Mutations in an antibody Fv modelled against a Thauera head-tail connector protein

The target was the head-tail connector protein from Thauera, possibly a single domain of it.

Target sequence: MSPSLTDLKAFLRVTHDDDDALLTRLMGSALREALAWMDDARLPAVPGPAVEVDLPEDVVQGAFLLVQADYDGDPAKREGYRKAACSLLRPYSKVL

Starting Fv, numbered sequentially along each chain: VH: EVKLHQSGAELVNPGASVKISCKAPGYTFKFFLMEWVKQRPGHGLEWIGEITLDSGSTNYNEKFKDKATFTADTSSNTAYMQLSSLTSDDSAVYYCAKTPFDYWGQGTTVTVSS VL: DIELTQSPSSMYASLGERVTITCKASQDVRNPLNWFQQKPGKSPKTLIYHADRLDDGVPSRFSGSGSGQDYSLIISSLEFEDMGIYYCLQGFGKTVTFGGGTKLELK

Here is the predicted structure of the unmutated complex.
Amino acid sequence: MSPSLTDLKAFLRVTHDDDDALLTRLMGSALREALAWMDDARLPAVPGPAVEVDLPEDVVQGAFLLVQADYDGDPAKREGYRKAACSLLRPYSKVL
Amino acid sequence: EVKLHQSGAELVNPGASVKISCKAPGYTFKFFLMEWVKQRPGHGLEWIGEITLDSGSTNYNEKFKDKATFTADTSSNTAYMQLSSLTSDDSAVYYCAKTPFDYWGQGTTVTVSS
Amino acid sequence: DIELTQSPSSMYASLGERVTITCKASQDVRNPLNWFQQKPGKSPKTLIYHADRLDDGVPSRFSGSGSGQDYSLIISSLEFEDMGIYYCLQGFGKTVTFGGGTKLELK
Repeated sequence: MSPSLTDLKAFLRVTHDDDDALLTRLMGSALREALAWMDDARLPAVPGPAVEVDLPEDVVQGAFLLVQADYDGDPAKREGYRKAACSLLRPYSKVL
Repeated sequence: EVKLHQSGAELVNPGASVKISCKAPGYTFKFFLMEWVKQRPGHGLEWIGEITLDSGSTNYNEKFKDKATFTADTSSNTAYMQLSSLTSDDSAVYYCAKTPFDYWGQGTTVTVSS
Repeated sequence: DIELTQSPSSMYASLGERVTITCKASQDVRNPLNWFQQKPGKSPKTLIYHADRLDDGVPSRFSGSGSGQDYSLIISSLEFEDMGIYYCLQGFGKTVTFGGGTKLELK
């Protein structure tokens, strides 16, 4: 699955375009966090400058939850979103 | 390998405008943002803002909102930053970089004469 | 905006010395805290991304640590080519901010 800004906005239920640059930056950060956290040979290389990356759907959903944790702005909800993201990402981790 | 190429040095008069270009490789990246950064001697690095190359969506540092204007030309994979109403405080090296700052342009020196 | 305060602003260190540079955020910043090295006349070069991950080609004497508001860059054994200015950066909030920089000079 190749994540798009449109898919991220649908996940977040964002219907406007005012935050497109911000959401693009947060998605990039979330993908780097997710891939660095997992370090699994089954995953494609960390998204680089040269190639569009096709990712497992669970990894994409985990990244979307990481974006939601940062974008929502409510500290009380952040830990819950991050915990959910970790649950989706855990099967790809080399570390048990 | 990502190579970001910036336009050359500029010597300009106070009150003028300057437009700096930053060319990215000819392929498209999902979630590609071009970041713009200012560096003056003794002031470190300052974030000016960012633009998406595919849609032209922008996010400016409030400090630079009335100074800098970003545009993008998706056909040439080039981002532009225009600096307006130049003063001596605008004399600096300006960098473009790819989010999350893992690749940087070579820098463009802008000198505002007196 | 999230402020990043680096300490020290400048320092002298000897070859082979362990060097620690700190970056304190004004609020909890999560994962996108990066460290950069800049040598005179050159563009910044990424050393550490995500607080503790070495970028490709960065020598193993560099390491990063920290969480929340407190982050450190460590050079385990200083080498001559490590002279320059070091910056931290956060991209968590709506704006990106840099630390003020730490100039590292040979003693």

None of these binders was made or tested, and all structures and binding effects are computed predictions.

The first variant was light-chain G93R. The backbone of Gly93 had hydrogen-bonded to target Arg25. The variant was expected to bind about as well as the starting design, which was retained. The pose shifted, but arginine kept the same backbone bond and its side chain found no steady partner.

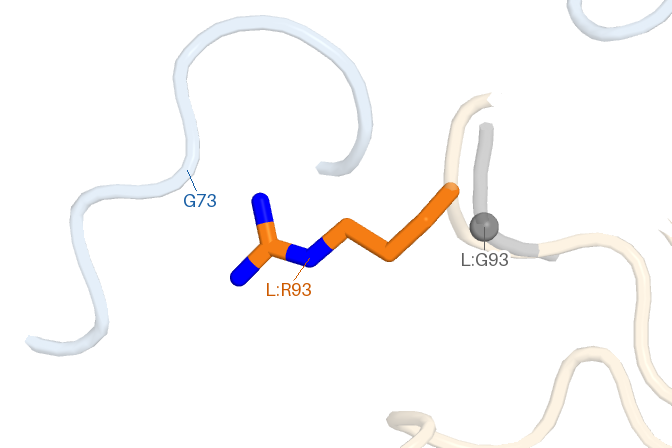
Light-chain G93R near target Gly73, with the old side chain gray, the new one orange and target residues blue. These views use one predicted model apiece and draw its polar contacts as dashes; some don't hold up in repeat predictions, and the text doesn't count them.

Heavy-chain T58V replaced a threonine that only grazed target Ala21. According to the model, it likely had no effect on binding, and it was not kept. The similarly sized valine remained just as peripheral, so the hydroxyl probably contributed little.

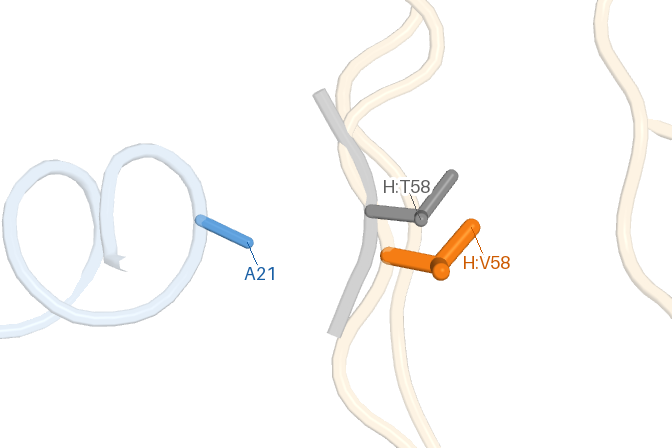
Heavy-chain T58V with target Ala21.

Light-chain R53M removed an arginine that lay against target Ala36 and hydrogen-bonded to its backbone. The prediction pointed to little change in affinity, and the starting design stood. Methionine rested on target Glu33 and Ala36, perhaps making up in packing for the lost bond.

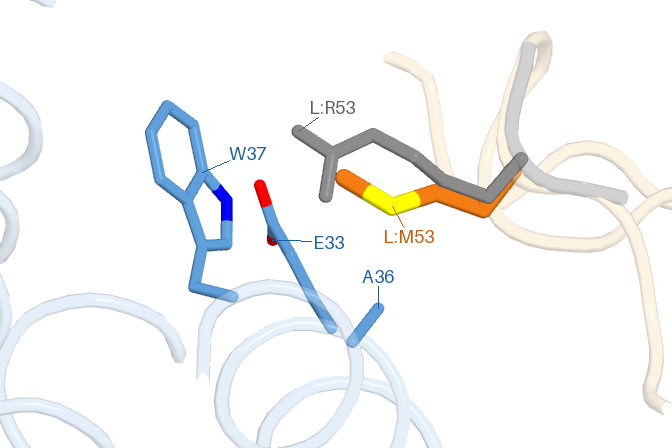
Light-chain R53M with target Glu33, Ala36 and Trp37, the old binder superimposed on the new pose.

Heavy-chain T52S trimmed a threonine that had touched target Ala21 and Thr24. The variant was predicted to be an improved binder and became the best design so far. Serine made no lasting contact, but the pose shifted, bringing heavy-chain Pro100 against target Gly28 and Ser29, and light-chain Pro32 against target Leu26. Losing the methyl group may have let the Fv settle more favorably on this helix.

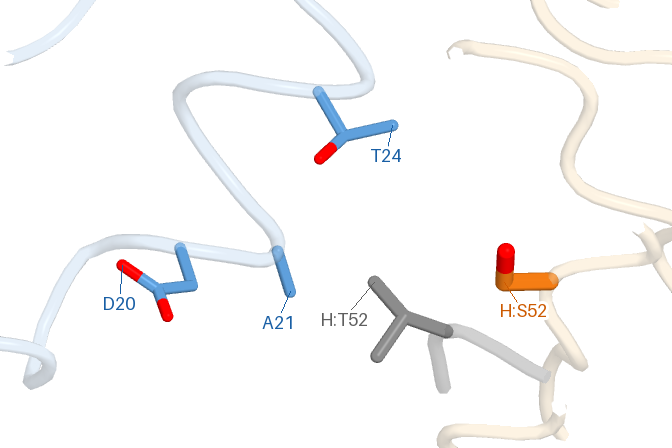
Heavy-chain T52S with target Asp20, Ala21 and Thr24.

Heavy-chain F29L+F31L was combined with light-chain R53L. Phe29 by then had no stable contact, while Phe31 covered target Pro3, Ser4, Leu5, Thr24 and Met27. Arg53 formed a salt bridge with target Glu33 but lay near target Arg82. This variant was expected to bind more strongly than the best design so far, and all three mutations were carried forward. Heavy-chain Leu29 reached target Leu31 and Val53, heavy-chain Leu31 kept all its predecessor's partners except Thr24, and light-chain Leu53 leaned on Glu33. Better nonpolar packing or relief of charge repulsion could have helped, but no single mutation could be credited.

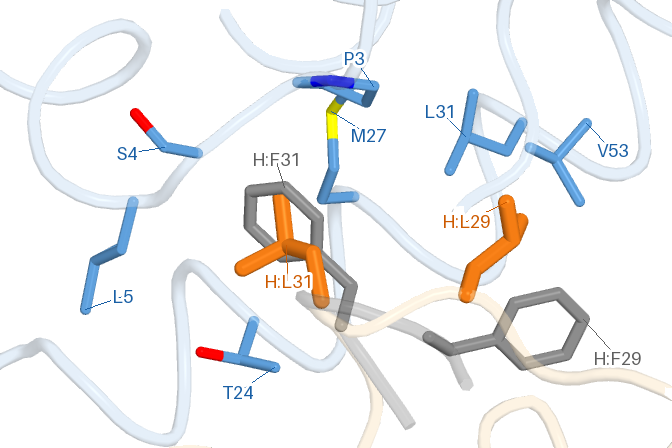
Heavy-chain F29L+F31L with target Pro3, Ser4, Leu5, Thr24, Met27, Leu31 and Val53.

Light-chain P32Q replaced the proline resting on target Leu26. The model indicated that it likely enhanced binding, and it joined the best design so far. Glutamine preserved that packing and hydrogen-bonded to target Asp70, which proline's side chain could not do. This bond plausibly explained the gain, although a backbone hydrogen bond also appeared between heavy-chain Thr28 and target Val51.

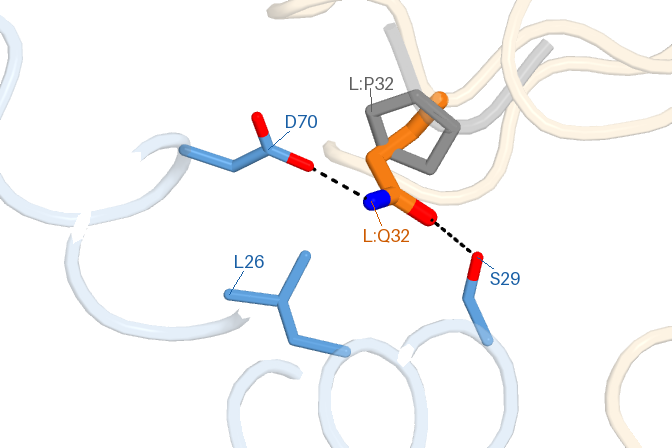
Light-chain P32Q with target Leu26, Ser29 and Asp70.

Light-chain G91S altered a glycine whose backbone hydrogen-bonded to target Arg25. Predicted affinity was essentially unchanged, and glycine was retained. Serine made the same bond and nothing more, suggesting room for a small side chain.

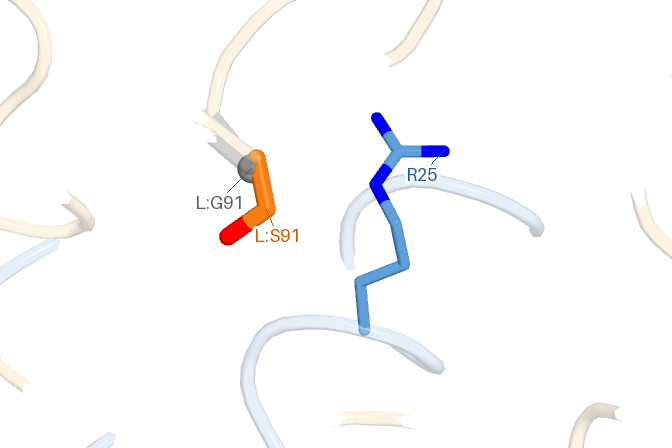
Light-chain G91S with target Arg25.

Heavy-chain K30L replaced a lysine that touched target Ser4 and bonded through its backbone to target Ser2. The variant was modelled as an equivalent binder and was set aside. In a shifted pose, leucine met target Leu31 and Leu35, while heavy-chain Gly26 and Thr28 lost their backbone bonds to target Val51. The gains and losses apparently cancelled.

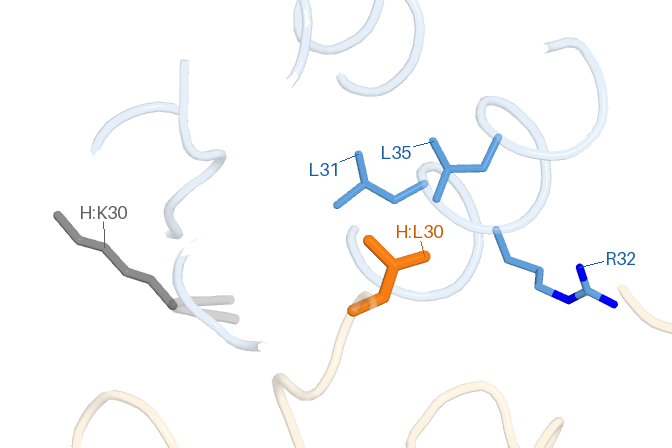
Heavy-chain K30L with target Leu31, Arg32 and Leu35, the old binder superimposed on the new pose.

Light-chain G91Y put an aromatic ring on the glycine bonded to target Arg25. The variant was expected to bind far more weakly than the best design so far and was discarded. Tyrosine touched and hydrogen-bonded to target Ser29, but the backbone bond to Arg25 disappeared. The ring was probably too bulky for a position so close to the helix.

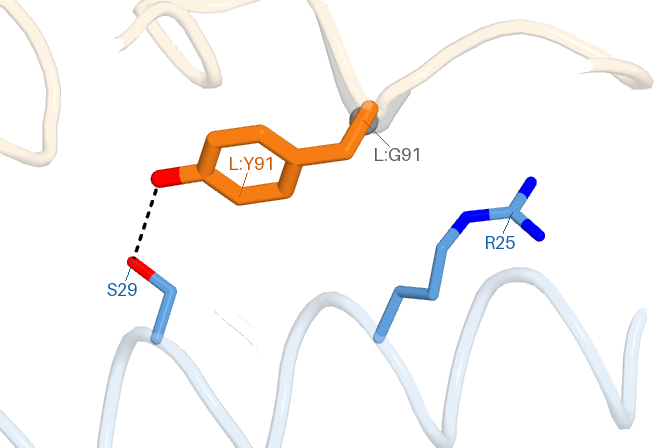
Light-chain G91Y with target Arg25 and Ser29.

Heavy-chain E50M removed a glutamate that lay against target Arg25 and formed a salt bridge with it. By the model's account, it likely diminished binding, so glutamate stayed. Methionine touched target Ala21 instead, and the backbone bonds to target Val51 were lost. A neutral side chain presumably could not replace the charge pairing.

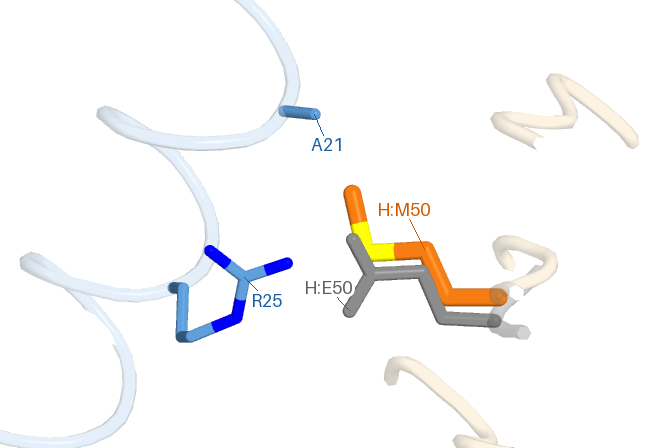
Heavy-chain E50M with target Ala21 and Arg25.

Heavy-chain Y27M+L31Y was combined with light-chain F92L. On the target, the original tyrosine had contacted Leu43 and Pro44, the leucine Pro3, Ser4, Leu5 and Met27, and the phenylalanine Leu22 and Leu26. The prediction signalled a loss of affinity, and none of the mutations was kept. As the pose shifted, heavy-chain Met27 moved to target Pro49, and light-chain Leu92 to target Asp70. Heavy-chain Tyr31 hydrogen-bonded to the backbone of target Pro3 and Ser4 but left Leu5. Lost hydrophobic packing was a plausible cause, though this variant could not apportion the blame.

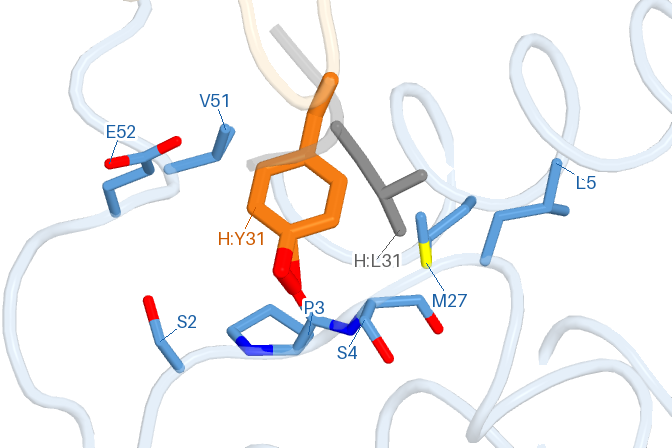
Heavy-chain L31Y with target Ser2, Pro3, Ser4, Leu5, Met27, Val51 and Glu52.

Light-chain G91W returned to the glycine bonded to target Arg25. The variant was predicted to be a severely impaired binder and was rejected. Tryptophan kept the backbone bond and pressed against target Arg25, Leu26 and Ser29, while light-chain Val96 lost contact with Arg25. Since the bond survived, bulk was the likelier explanation for both aromatic substitutions.

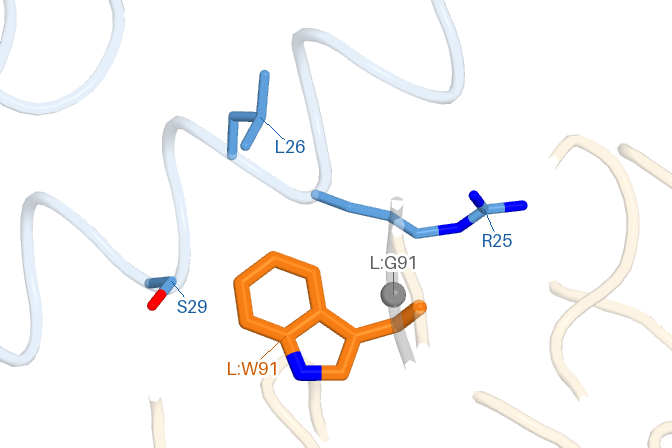
Light-chain G91W with target Arg25, Leu26 and Ser29.

Light-chain G91A added a methyl group to the same Arg25-bonded glycine. Binding was expected to be on par with the best design so far, which stayed in place. Alanine, like serine, preserved the bond, consistent with a limit on size rather than a strict need for glycine.

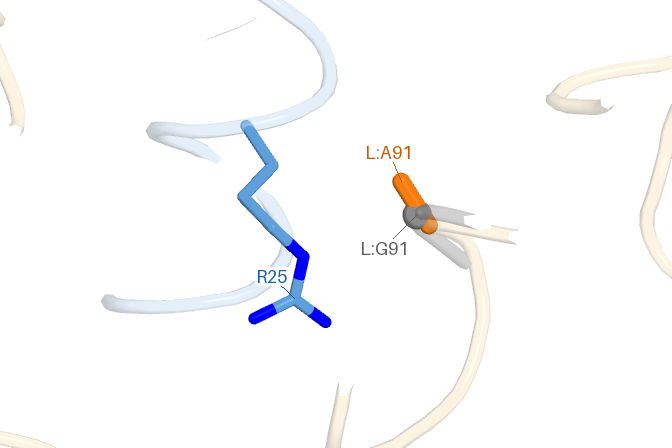
Light-chain G91A with target Arg25.

Light-chain F92D replaced the ring resting on target Leu22 and Leu26. The model suggested that it weakened binding, and it was not adopted. Aspartate scarcely reached target Leu22 and Arg25, and heavy-chain Pro100 and Asp102 lost their contacts with target Arg32. A short, charged side chain was probably ill suited to covering the leucines.

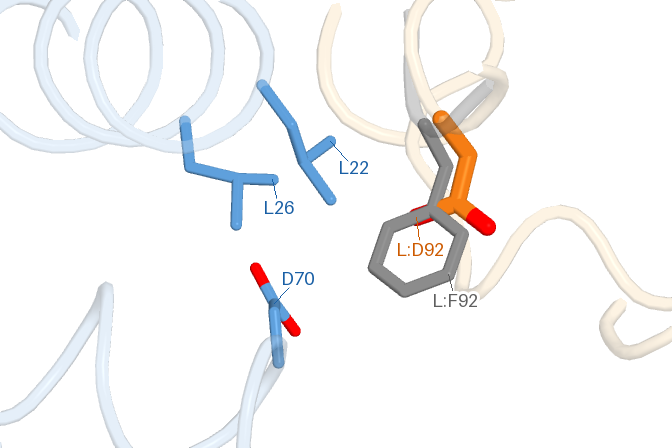
Light-chain F92D with target Leu22, Leu26 and Asp70.

Heavy-chain L29I+K30E+E50G changed a leucine that now only brushed target Ser2, Leu31 and Val53, the lysine at target Ser2 and Ser4, and the glutamate paired with target Arg25. The calculation pointed to lower affinity, and the variant was dropped. Isoleucine and glycine made no steady contacts, and the new Glu30 only grazed target Pro3. Heavy-chain Glu35 took up a salt bridge with Arg25, but light-chain Gly93 lost its bond to that residue. Removing Glu50 may have contributed, as with E50M, although its effect was not isolated here.

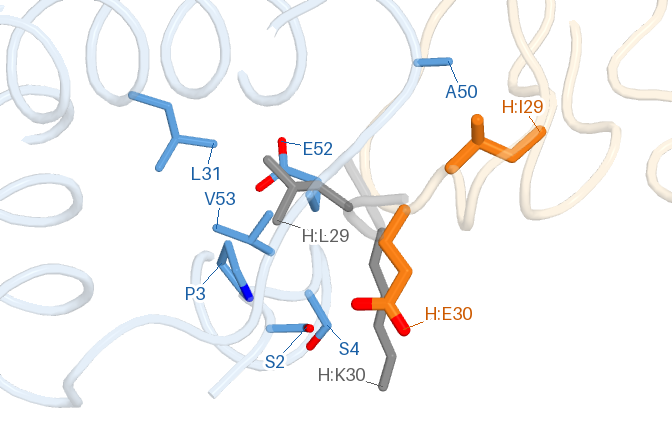
Heavy-chain L29I+K30E with target Ser2, Pro3, Ser4, Leu31, Ala50, Glu52 and Val53.

Light-chain F92L, now alone, again replaced the ring on target Leu22 and Leu26. The variant was expected to bind more weakly than the best design so far and was not kept. The pose shifted, leucine lay against target Asp70 instead, and the backbone bonds to target Val51 disappeared. Hydrophobic character alone seemed insufficient, and this mutation may account for some of the earlier combination's predicted loss.

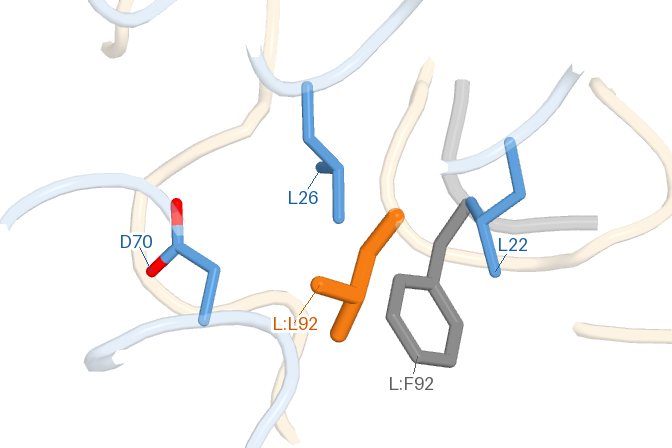
Light-chain F92L with target Leu22, Leu26 and Asp70.

Light-chain F92R exchanged that leucine-covering ring for a long, positive side chain. In the model, it likely diminished binding, so phenylalanine remained. Arginine hydrogen-bonded to the backbone of target Asp70 and Tyr71 but left Leu22 and Leu26. Every replacement at this position had given up that packing, which suggested a shared cause.

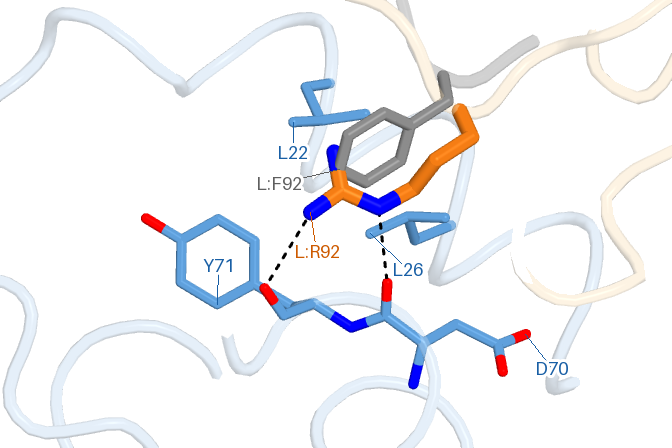
Light-chain F92R with target Leu22, Leu26, Asp70 and Tyr71.

The best design overall carried heavy-chain F29L+F31L+T52S and light-chain P32Q+R53L. It was predicted to bind far better than the starting design, with a confidently modelled interface.

Final sequence: VH: EVKLHQSGAELVNPGASVKISCKAPGYTLKLFLMEWVKQRPGHGLEWIGEISLDSGSTNYNEKFKDKATFTADTSSNTAYMQLSSLTSDDSAVYYCAKTPFDYWGQGTTVTVSS VL: DIELTQSPSSMYASLGERVTITCKASQDVRNQLNWFQQKPGKSPKTLIYHADLLDDGVPSRFSGSGSGQDYSLIISSLEFEDMGIYYCLQGFGKTVTFGGGTKLELK

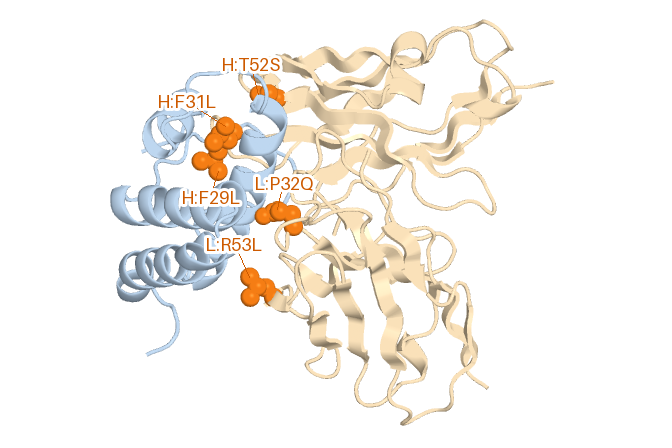
The final complex, with the target pale blue, the binder pale orange and side chains differing from the start as orange spheres.

The predictions favored a binder fitted closely to the target helix bearing Arg25. That arginine was held by a salt bridge from heavy-chain Glu50 and backbone bonds from light-chain Gly91 and Gly93. The adjacent target leucines, Leu22 and Leu26, were best covered by light-chain Phe92, while light-chain Gln32 combined packing on Leu26 with a hydrogen bond to target Asp70. Small side chains suited light-chain position 91, and serine was preferred to threonine at heavy-chain position 52.

Other contacts completed the modelled interface, though their individual worth was not established. Heavy-chain Leu31 covered target Pro3, Ser4, Leu5 and Met27, and heavy-chain residues 26 to 28 engaged the target loop from Leu43 to Val51. Heavy-chain Asp102 and light-chain Asp55 and Asp56 supplied negative charge to target Arg32. The predictions argued against neutralizing heavy-chain Glu50, against trading light-chain Phe92 for a charged or smaller residue, and most strongly against an aromatic ring at light-chain position 91.